# Antibody Fv designs against a Staphylococcus aureus DUF1433 protein

The target is a DUF1433 domain-containing protein from Staphylococcus aureus.

Target sequence: MIILILILGGIFLKMKYDEKKYYDEQKERITIYMKYNVKGYKNISFANFKENPMDGYSISGYINNDKKLSFTAGIRSVDDFQFDTDISYTDELGRKFNKNPKSVSEIKKEQNTSNK

Starting Fv, numbered sequentially along each chain: VH: EVQLQESGPSLVKPSQTLSLTCSVTGDSVTRYSWSWIRKFPGNKLEYMGYIDKYGDTDYHPSLKSRISITRDTSKNQYYLQLNSVTTEDTATYYCASLSKNVWGAGTTVTVSS VL: DIVLTQSPATLSVTPGDSVSLSCRASQSIHTKLHWYQQKSHESPRLLIKYARVPLSGIPSRFSGSGSGTDFTLSINSVETEDFGMYFCQQSDDWIYTFGGGTKLEIK

Backbone model:
């Protein structure tokens, strides 16, 4: 009985570690997206991580220590549950985006091509 | 395999509270978000709201004053309460996990004197 | 609320015909439009998610297209099992909404 309880406890801790790792990976992808697509980008702050009823997750936050520059990033099954380009934002943040923003996949592909 | 089954009364009188149960099997009610959707006569579908895996809820604004979605983790069930019903609440009610693409069979509720 | 307008309301066809079902949104929903089929006495069944992505096991005669406000579900060579109701649903806002449906019926 005690051994089984310790095994179940170990499984639970591994699951929490994997969730944090996944969340941190998505934050990194959103950071790359903002850095490459937003004029005047300085820094990013993340707020909520939420599961969507239909699909995937949302991560909200803001940039440049300014809550008027807020966003919500969608992490969807069609993007293999990796943040790519699904994002909504305040009008004020929207005005700072480059004309044709690139997805994280496009940014990473360009970085790999440049490093040939 | 996740399966859902609605249960509750088929007839409710106006001004009463409609109470439905969704029994979840195959996984824990704490693992996903769980929705209530209804289909009116004439094939109109309405998304009523959901309870998330943490027990937090969001409701359609037109229903917010009279809807409640709750759960019981020990029974692996979640519930719909709709207060002050009128004949316009006559519909087939579905419980669903949209993320798992699993729907119950639906239960038809008639609101009539 | 985001309003989804489906047309036509009814589509009467002979098996083997190809058809297109329309869904129009009151504002841009990007590609966050999903298509359901509901046959008599069944619960809704998701066919296409995100405008264009069929679920596993959906026959290849079903396809979706569109973005922004105008979306189409296409069925190439309708089969007798395809008759029933078709609904679009948006997930651009958490207040999900459905279209009024298109009934696909035998001529």
């Amino acid at each position: 009985m005690i051994i089984l309880i310790l095994i179940l406890g170990g499984i639970f801790l591994k699951m929490k570690y994997d969730e944090k790792k996944y969340y941190d990976e998505q934050k990194e992808r959103i950071t790359i997206y903002m850095k490459y697509n937003v004029k005047g980008y300085k820094n990013i702050s993340f707020a909520n991580f939420k599961e969507n009823p239909m699909d995937g997750y949302s991560i909200s936050g803001y940039i440049n220590n300014d809550k008027k520059l807020s966003f919500t990033a969608g992490i969807r099954s069609v993007d293999d549950f990796q943040f790519d380009t699904d994002i909504s934002y305040t009008d004020e943040l929207g005005r700072k985006f480059n004309k044709n923003p690139k997805s994280v996949s496009e940014i990473k592909k360009e970085q790999n091509t440049s490093n040939k | 395999e996740v399966q859902l089954q609605e249960s509750g009364p088929s007839l409710v009188k106006p001004s009463q509270t409609l109470s439905l149960t969704c029994s979840v099997t195959g996984d824990s009610v704490t693992r996903y978000s769980w929705s209530w959707i209804r289909k009116f006569p004439g094939n109109k579908l309405e998304y009523m709201g959901y309870i998330d895996k943490y027990g937090d809820t969001d409701y359609h604004p037109s229903l917010k004053s009279r809807i409640s979605i709750t759960r019981d983790t020990s029974k692996n069930q979640y519930y719909l309460q709709l207060n002050s019903v009128t004949t316009e609440d006559t519909a087939t009610y579905y419980c669903a996990s949209l993320s798992k693409n699993v729907w119950g069979a639906g239960t038809t509720v008639t609101v009539s004197s | 609320d985001i309003v989804l307008t489906q047309s036509p309301a009814t589509l009467s066809v002979t098996p083997g015909d190809s058809v297109s079902l329309s869904c129009r949104a009151s504002q841009s929903i990007h590609t966050k439009l999903h298509w359901y089929q509901q046959k008599s006495h069944e619960s809704p069944r998701l066919l296409i998610k995100y405008a264009r992505v069929p679920l596993s096991g959906i026959p290849s005669r079903f396809s979706g297209s569109g973005s922004g406000t105008d979306f189409t579900l296409s069925i190439n060579s309708v089969e007798t099992e395809d008759f029933g109701m078709y609904f679009c649903q948006q997930s651009d806002d958490w207040i999900y909404t459905f279209g009024g449906g298109t009934k696909l019926e035998i001529k």

All structures and binding outcomes here are computed predictions, with no affinity measurements behind them.

## VL K32A, K49H and Y50K

VL K32A, K49H and Y50K are predicted to be severely damaging relative to the starting design, which remains the current lead. There, VL K32 forms a salt bridge with target D86, and VL K49 hydrogen-bonds to target S77. VL Y50, in CDR-L2, hydrogen-bonds to target D55 and lies against D55, R76 and V78. The candidate cannot be placed reliably, plausibly because it replaces all these contacting side chains at once.

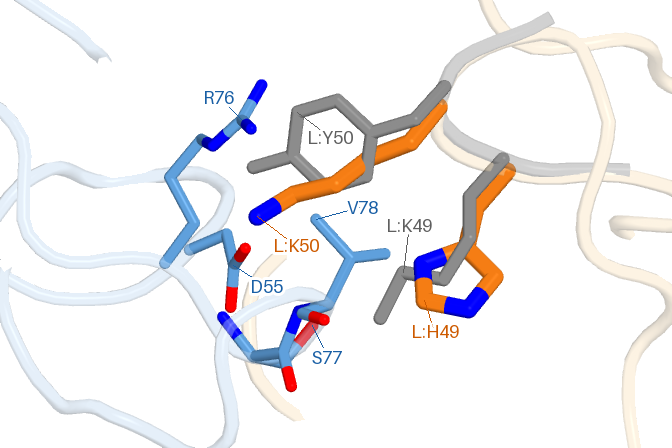
VL Y50K and K49H are overlaid on the earlier pose near target D55, R76, S77 and V78, with old side chains gray, new ones orange and target residues blue. Each close-up shows one of several predicted models, with close polar atoms joined by dashes; a bond that most other predictions lack is treated as absent in the text.

## VH Y50D and VL Y50V

Pairing VH Y50D with VL Y50V is predicted to be very damaging. VH Y50, in CDR-H2, rests on target P53 and hydrogen-bonds to target K50. No dependable complex emerges, but neither aspartate nor valine offers tyrosine's broad ring or reach, so both chains probably lose contact surface.

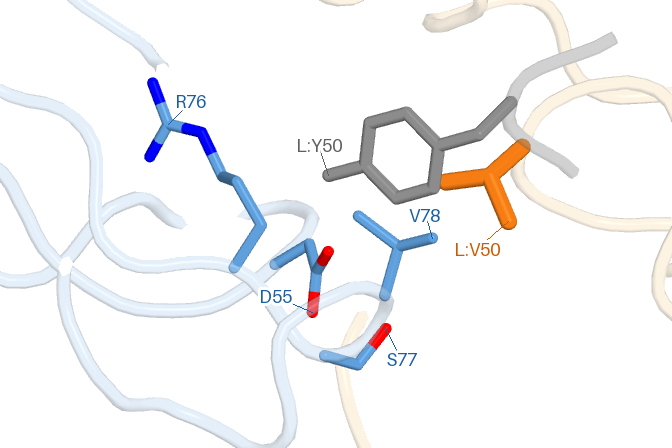
VL Y50V is shown with target D55, R76, S77 and V78.

## VH S99M with VL H30F and D92M

VH S99M with VL H30F and D92M is predicted to be advantageous, and this candidate becomes the current lead. In CDR-H3, VH M99 keeps serine's backbone hydrogen bond to target P53 and adds packing against target E51 and M54.

Neither VL position had a persistent contact before. Now VL F30 grazes target D86 and I87, while the backbones of VL M92 and S91 hydrogen-bond to target R76. Methionine's longer, flexible nonpolar chain may help, though no edit is isolated.

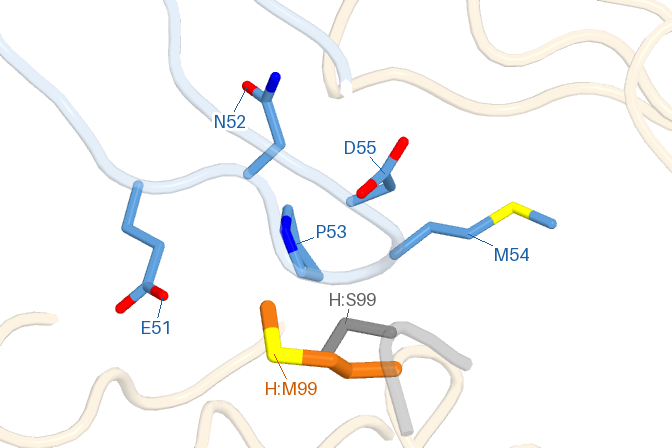
VH S99M appears beside target E51, N52, P53, M54 and D55.

## VL K32Q, Y50S and Y96W

The candidate with VL K32Q, Y50S and Y96W is predicted to be highly damaging. VL Q32 replaces the salt bridge to target D86 with hydrogen bonds to R76 and D86. VL S50 retains none of tyrosine's contacts. VL W96, in CDR-L3, still covers target P53 and M54 but loses the hydrogen bond to the M54 backbone. The pose shifts, and the new polar contacts apparently cannot compensate.

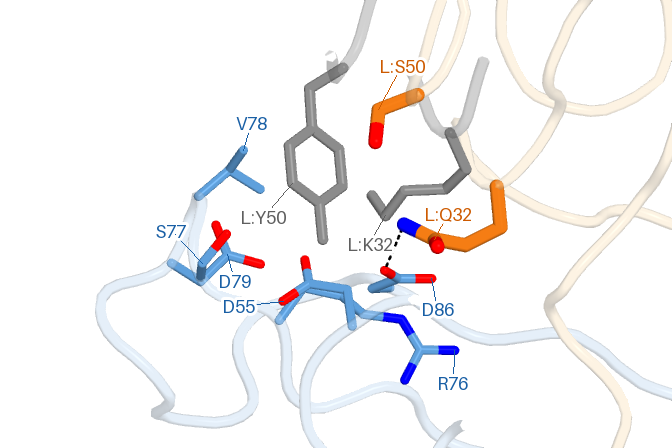
VL K32Q and Y50S are drawn with target D55, R76, V78 and D86.

## VH Y50W and L98K

Together, VH Y50W and L98K are predicted to be severely damaging. In the current lead, VH Y50 contacts target P53 and VH L98 contacts target M54. The candidate has no trustworthy pose. Tryptophan may be too bulky, or lysine's charge may be costly beside the nonpolar methionine.

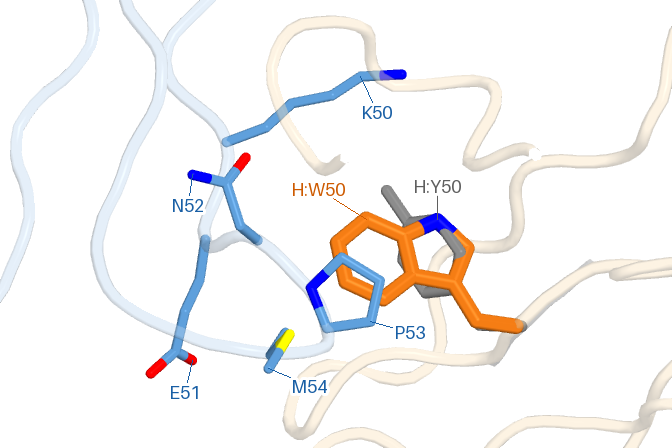
VH Y50W is overlaid on the earlier pose near target K50, E51, P53 and M54.

## VL Q89V, S91E and Y96L

VL Q89V, S91E and Y96L are predicted to be tolerated, with essentially no change, so the current lead stays. VL V89 loses a marginal contact with target M54. VL L96 still meets M54 but gives up the hydrogen bond and the contact with target P53. VL E91 exchanges a backbone hydrogen bond to target R76 for a salt bridge and also contacts M54. These gains, plus new VH contacts with target E51 in a shifted pose, may offset the lost tyrosine.

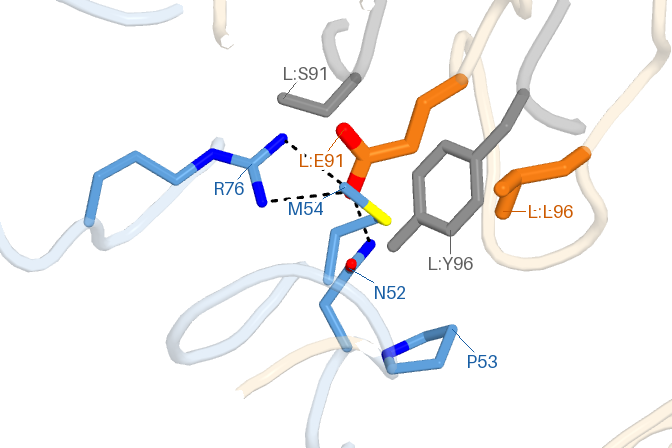
VL Y96L and S91E are shown with target N52, P53, M54 and R76.

## VH L98S with VL Y50D and Y96D

Combining VH L98S with VL Y50D and Y96D is predicted to be very damaging. The original residues supply packing around target P53, M54, D55, R76 and V78. No reliable pose results, but small polar replacements would cover this surface poorly, and target D55 could repel VL D50.

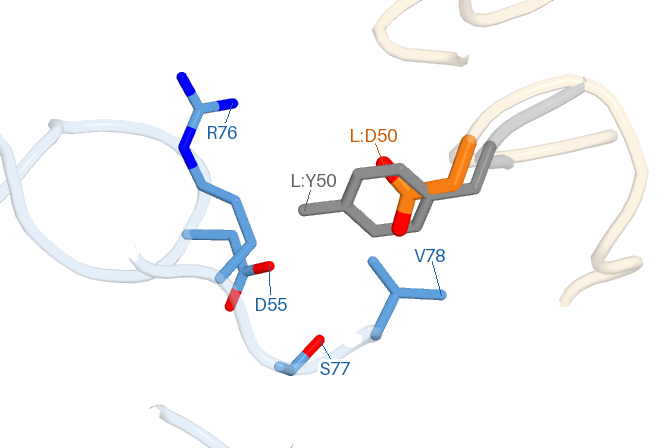
VL Y50D is overlaid on the earlier pose beside target D55, R76, S77 and V78.

## VH S33L with VL L55Q and D93S

VH S33L with VL L55Q and D93S is predicted to be advantageous, and all three edits carry forward. In CDR-H1, VH S33 contacts only target P53, whereas leucine also reaches E51. Neither VL position contacts the target steadily, before or after.

Elsewhere, VH Y50 gains a hydrogen bond to target K50 and VL F30 settles against target S88 and Y89, while some contacts with target M54 and R76 lapse. Leucine's extra nonpolar surface is a plausible contributor, although the VL edits could act indirectly.

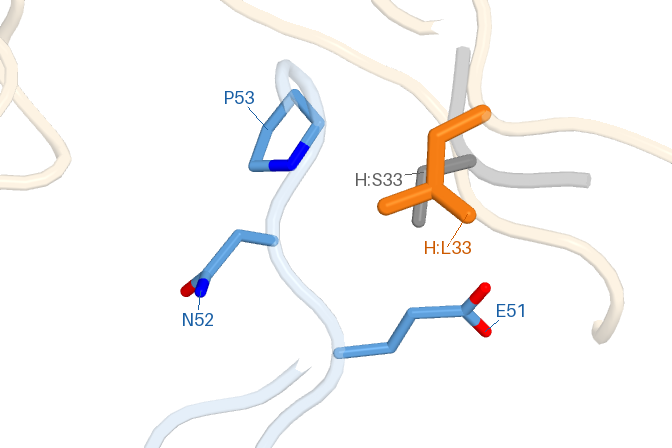
VH S33L appears with target E51, N52 and P53.

## VH S35N with VL K32L and Y96L

The edits VH S35N, VL K32L and VL Y96L are predicted to be damaging. VH position 35 only brushes target P53 with either residue. VL L32 loses the salt bridge to target D86 and leans on R76 instead. VL L96 keeps target P53 but loses both packing and hydrogen bonding with M54. The VH M99 backbone bond to P53 also disappears, suggesting a looser hold on this target loop despite new contacts from VL S91.

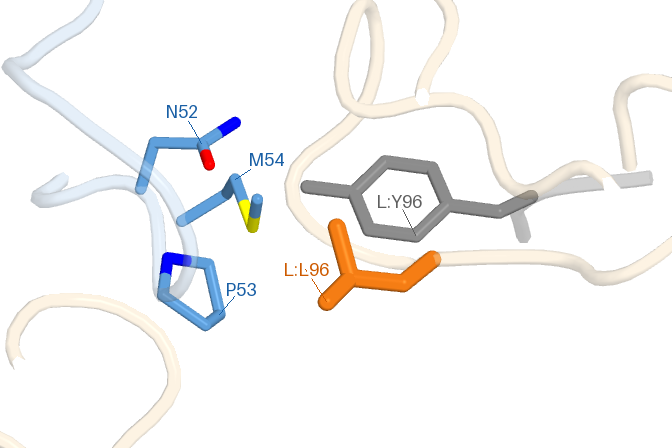
VL Y96L is drawn beside target N52, P53 and M54.

## VH L98W with VL H34Y and Y96A

VH L98W with VL H34Y and Y96A is predicted to be highly damaging. Both enlarged residues keep their contact with target M54, while VH W98 adds target P53 and VL Y34 hydrogen-bonds to target R76. VL A96, however, no longer reaches the target, and the pose moves. Extra bulk nearby seems a poor substitute for that tyrosine's ring and hydroxyl.

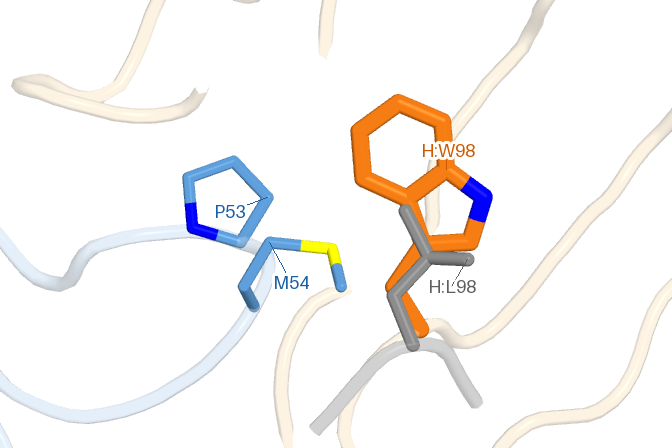
VH L98W is shown with target P53 and M54.

## VH L33N and S35T

VH L33N and S35T are predicted to be severely damaging. VH N33 stays against target P53 and hydrogen-bonds to the N52 backbone, but lacks leucine's packing with E51. VH T35, like serine, hardly meets P53. The bond from VH Y50 to target K50 is lost, as is VL F30's packing with target S88 and Y89. This fits a preference for a nonpolar VH residue 33, though the local changes hardly explain so large a drop.

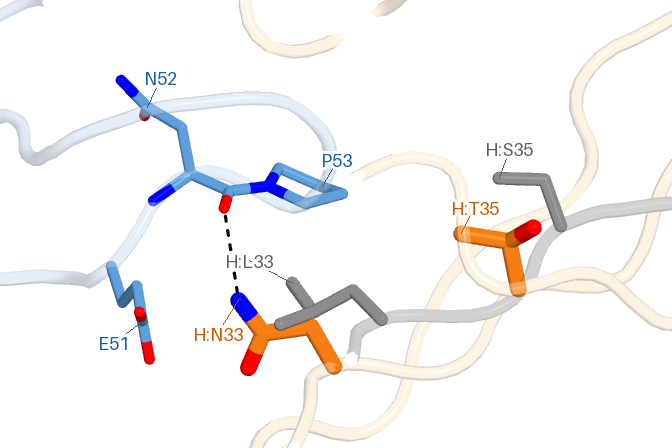
VH L33N and S35T appear beside target E51, N52 and P53.

## VL Y50K, V53H and Q89V

Introducing VL Y50K, V53H and Q89V is predicted to be very damaging. VL K50 forms salt bridges with target D79 and D86 but abandons tyrosine's contacts with D55. VL H53 meets target V78 more fully than valine does, and VL position 89 remains marginal. VL K49 gains a salt bridge to target D55, yet VL K32 now sits near the similarly charged target R76, and VH K53 loses its bridge to target E51. Added charge pairs apparently cannot replace the original fit.

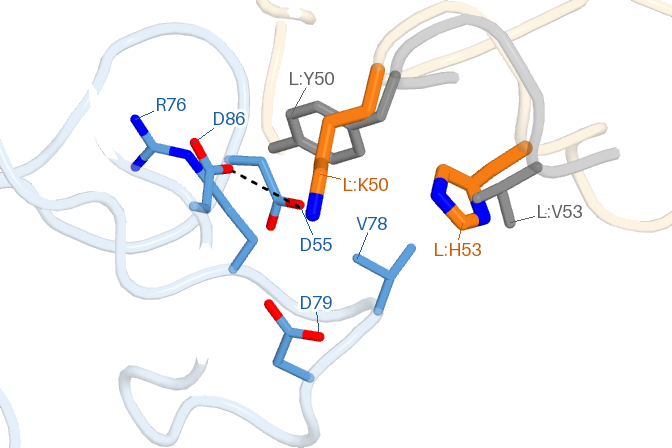
VL Y50K and V53H are drawn with target D55, R76, V78, D79 and D86.

## VH L98W with VL F30L and T31Y

VH L98W with VL F30L and T31Y is predicted to be highly damaging. In the current lead, VH L98 contacts target M54, VL F30 lies against target S88 and Y89, and VL T31 skims target D86. The candidate's placement is too uncertain to assign contacts, so crowding by the new rings is only a possibility.

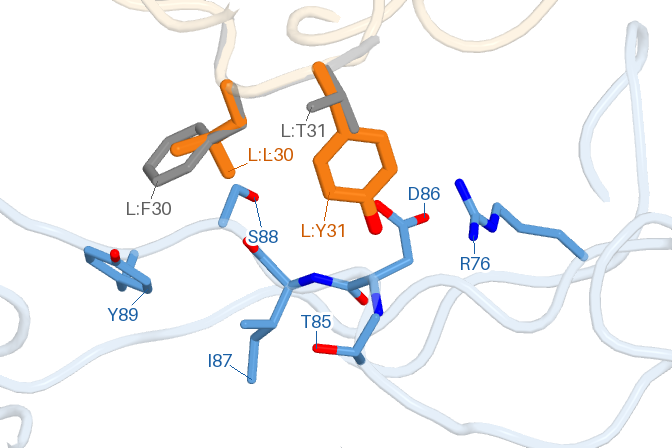
VL F30L and T31Y are overlaid on the earlier pose near target R76, D86, S88 and Y89.

## VL F30Y and Y96E

The pair VL F30Y and Y96E is predicted to be damaging. VL Y30 moves from target S88 and Y89 to D86 and I87, hydrogen-bonding to the T85 backbone. VL E96 keeps target P53 and hydrogen-bonds to N52, but loses tyrosine's contacts with M54. A carboxylate probably suits this nonpolar patch less well, and the lost bridge between VH K53 and target E51 may add to the cost.

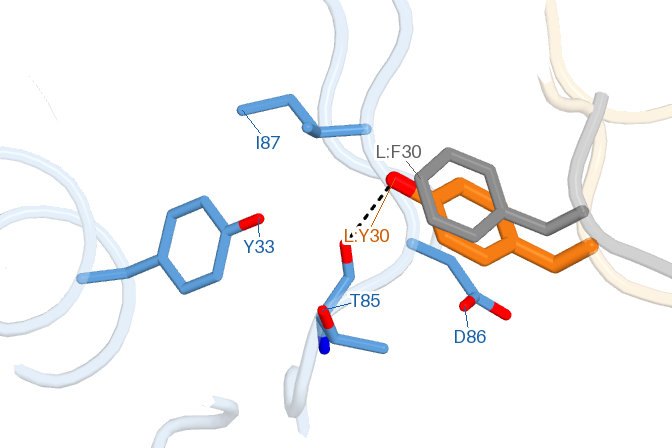
VL F30Y is shown near target Y33, T85, D86 and I87, with the old binder overlaid on the new pose.

## VH D58K with VL T31H and S91I

VH D58K with VL T31H and S91I is predicted to be severely damaging. VH D58 forms a salt bridge with target K50, so reversing its charge probably introduces repulsion. VL T31 and S91 only graze target D86 and M54, respectively, and larger residues might crowd them. Without a reliable pose, both explanations stay tentative.

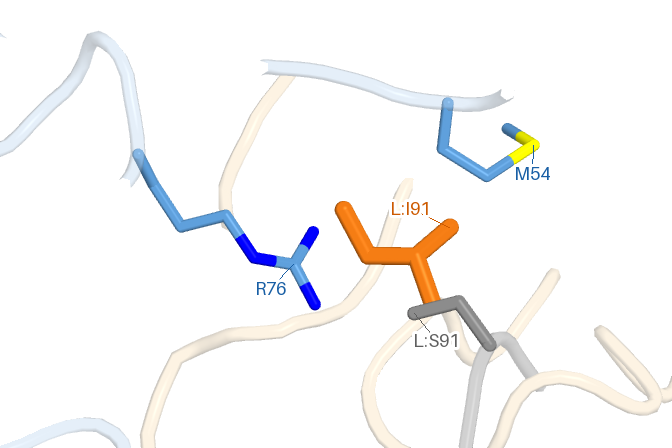
VL S91I appears with target M54 and R76.

## VH Y54K and VL K32D

VH Y54K and VL K32D are predicted to be advantageous, making this candidate the current lead. In CDR-L1, VL D32 trades lysine's salt bridge to target D86 for one with target R76. VH K54 replaces a faint contact with target E19 and approaches target K16.

Both edits bring like charges together, since VL D32 stays near D86. The R76 bridge and new packing (VH L33 with target N52, VH M99 with target M54, VL F30 with target D86) may outweigh this and the contacts lost elsewhere. The contacts show no benefit from VH K54 itself.

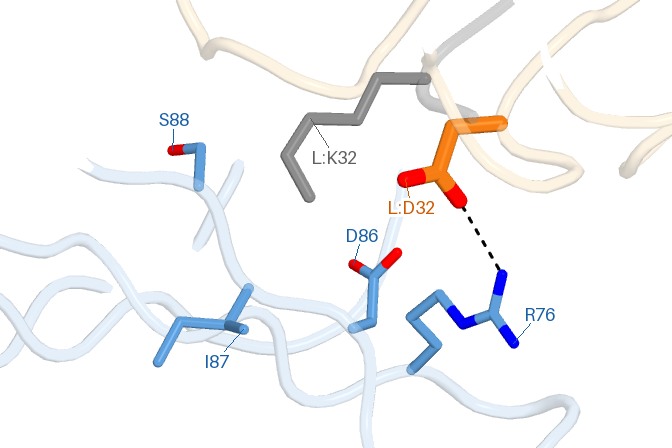
VL K32D is drawn with target R76, D86, I87 and S88.

## The final design

The last candidate is the best overall and is predicted to be far better than the start. It carries VH S33L, Y54K and S99M, with VL H30F, K32D, L55Q, D92M and D93S.

Final Fv: VH: EVQLQESGPSLVKPSQTLSLTCSVTGDSVTRYLWSWIRKFPGNKLEYMGYIDKKGDTDYHPSLKSRISITRDTSKNQYYLQLNSVTTEDTATYYCASLMKNVWGAGTTVTVSS VL: DIVLTQSPATLSVTPGDSVSLSCRASQSIFTDLHWYQQKSHESPRLLIKYARVPQSGIPSRFSGSGSGTDFTLSINSVETEDFGMYFCQQSMSWIYTFGGGTKLEIK

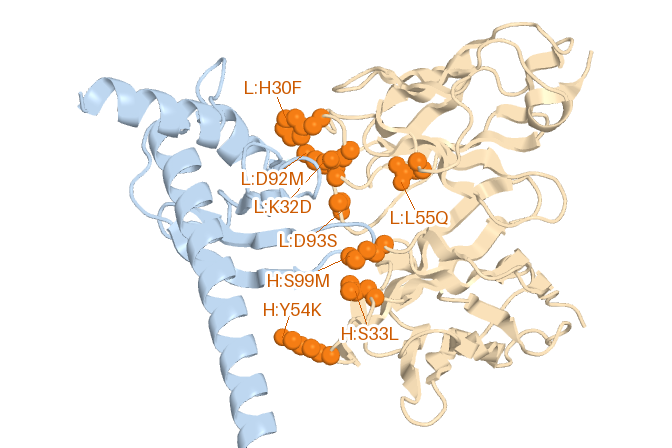
The whole final complex shows the target in pale blue, the binder in pale orange and side chains that differ from the start as orange spheres.

## What this target wants from a binder

The predictions favor nonpolar and aromatic side chains around the target loop at P53 and M54, supplied by VH L33, Y50, L98 and M99 and VL H34 and Y96. VH M99 and VL Y96 also hydrogen-bond to that loop's backbone. Against target D55, R76 and V78, they favor tyrosine at VL 50. Around this core, the favored design pairs VH D58 with target K50, VH K53 with target E51 and VL D32 with target R76, while VL F30 and M92 cover target D86 and S88.

Because edits always come in groups, preferences at single positions are inferences. Every candidate replacing VL Y50, VH Y50 or VH L98 fares far worse, as do those with asparagine at VH 33 or lysine at VH 58. The predictions also discourage replacing VL Y96, whose loss is tolerated only when leucine comes with VL S91E and Q89V.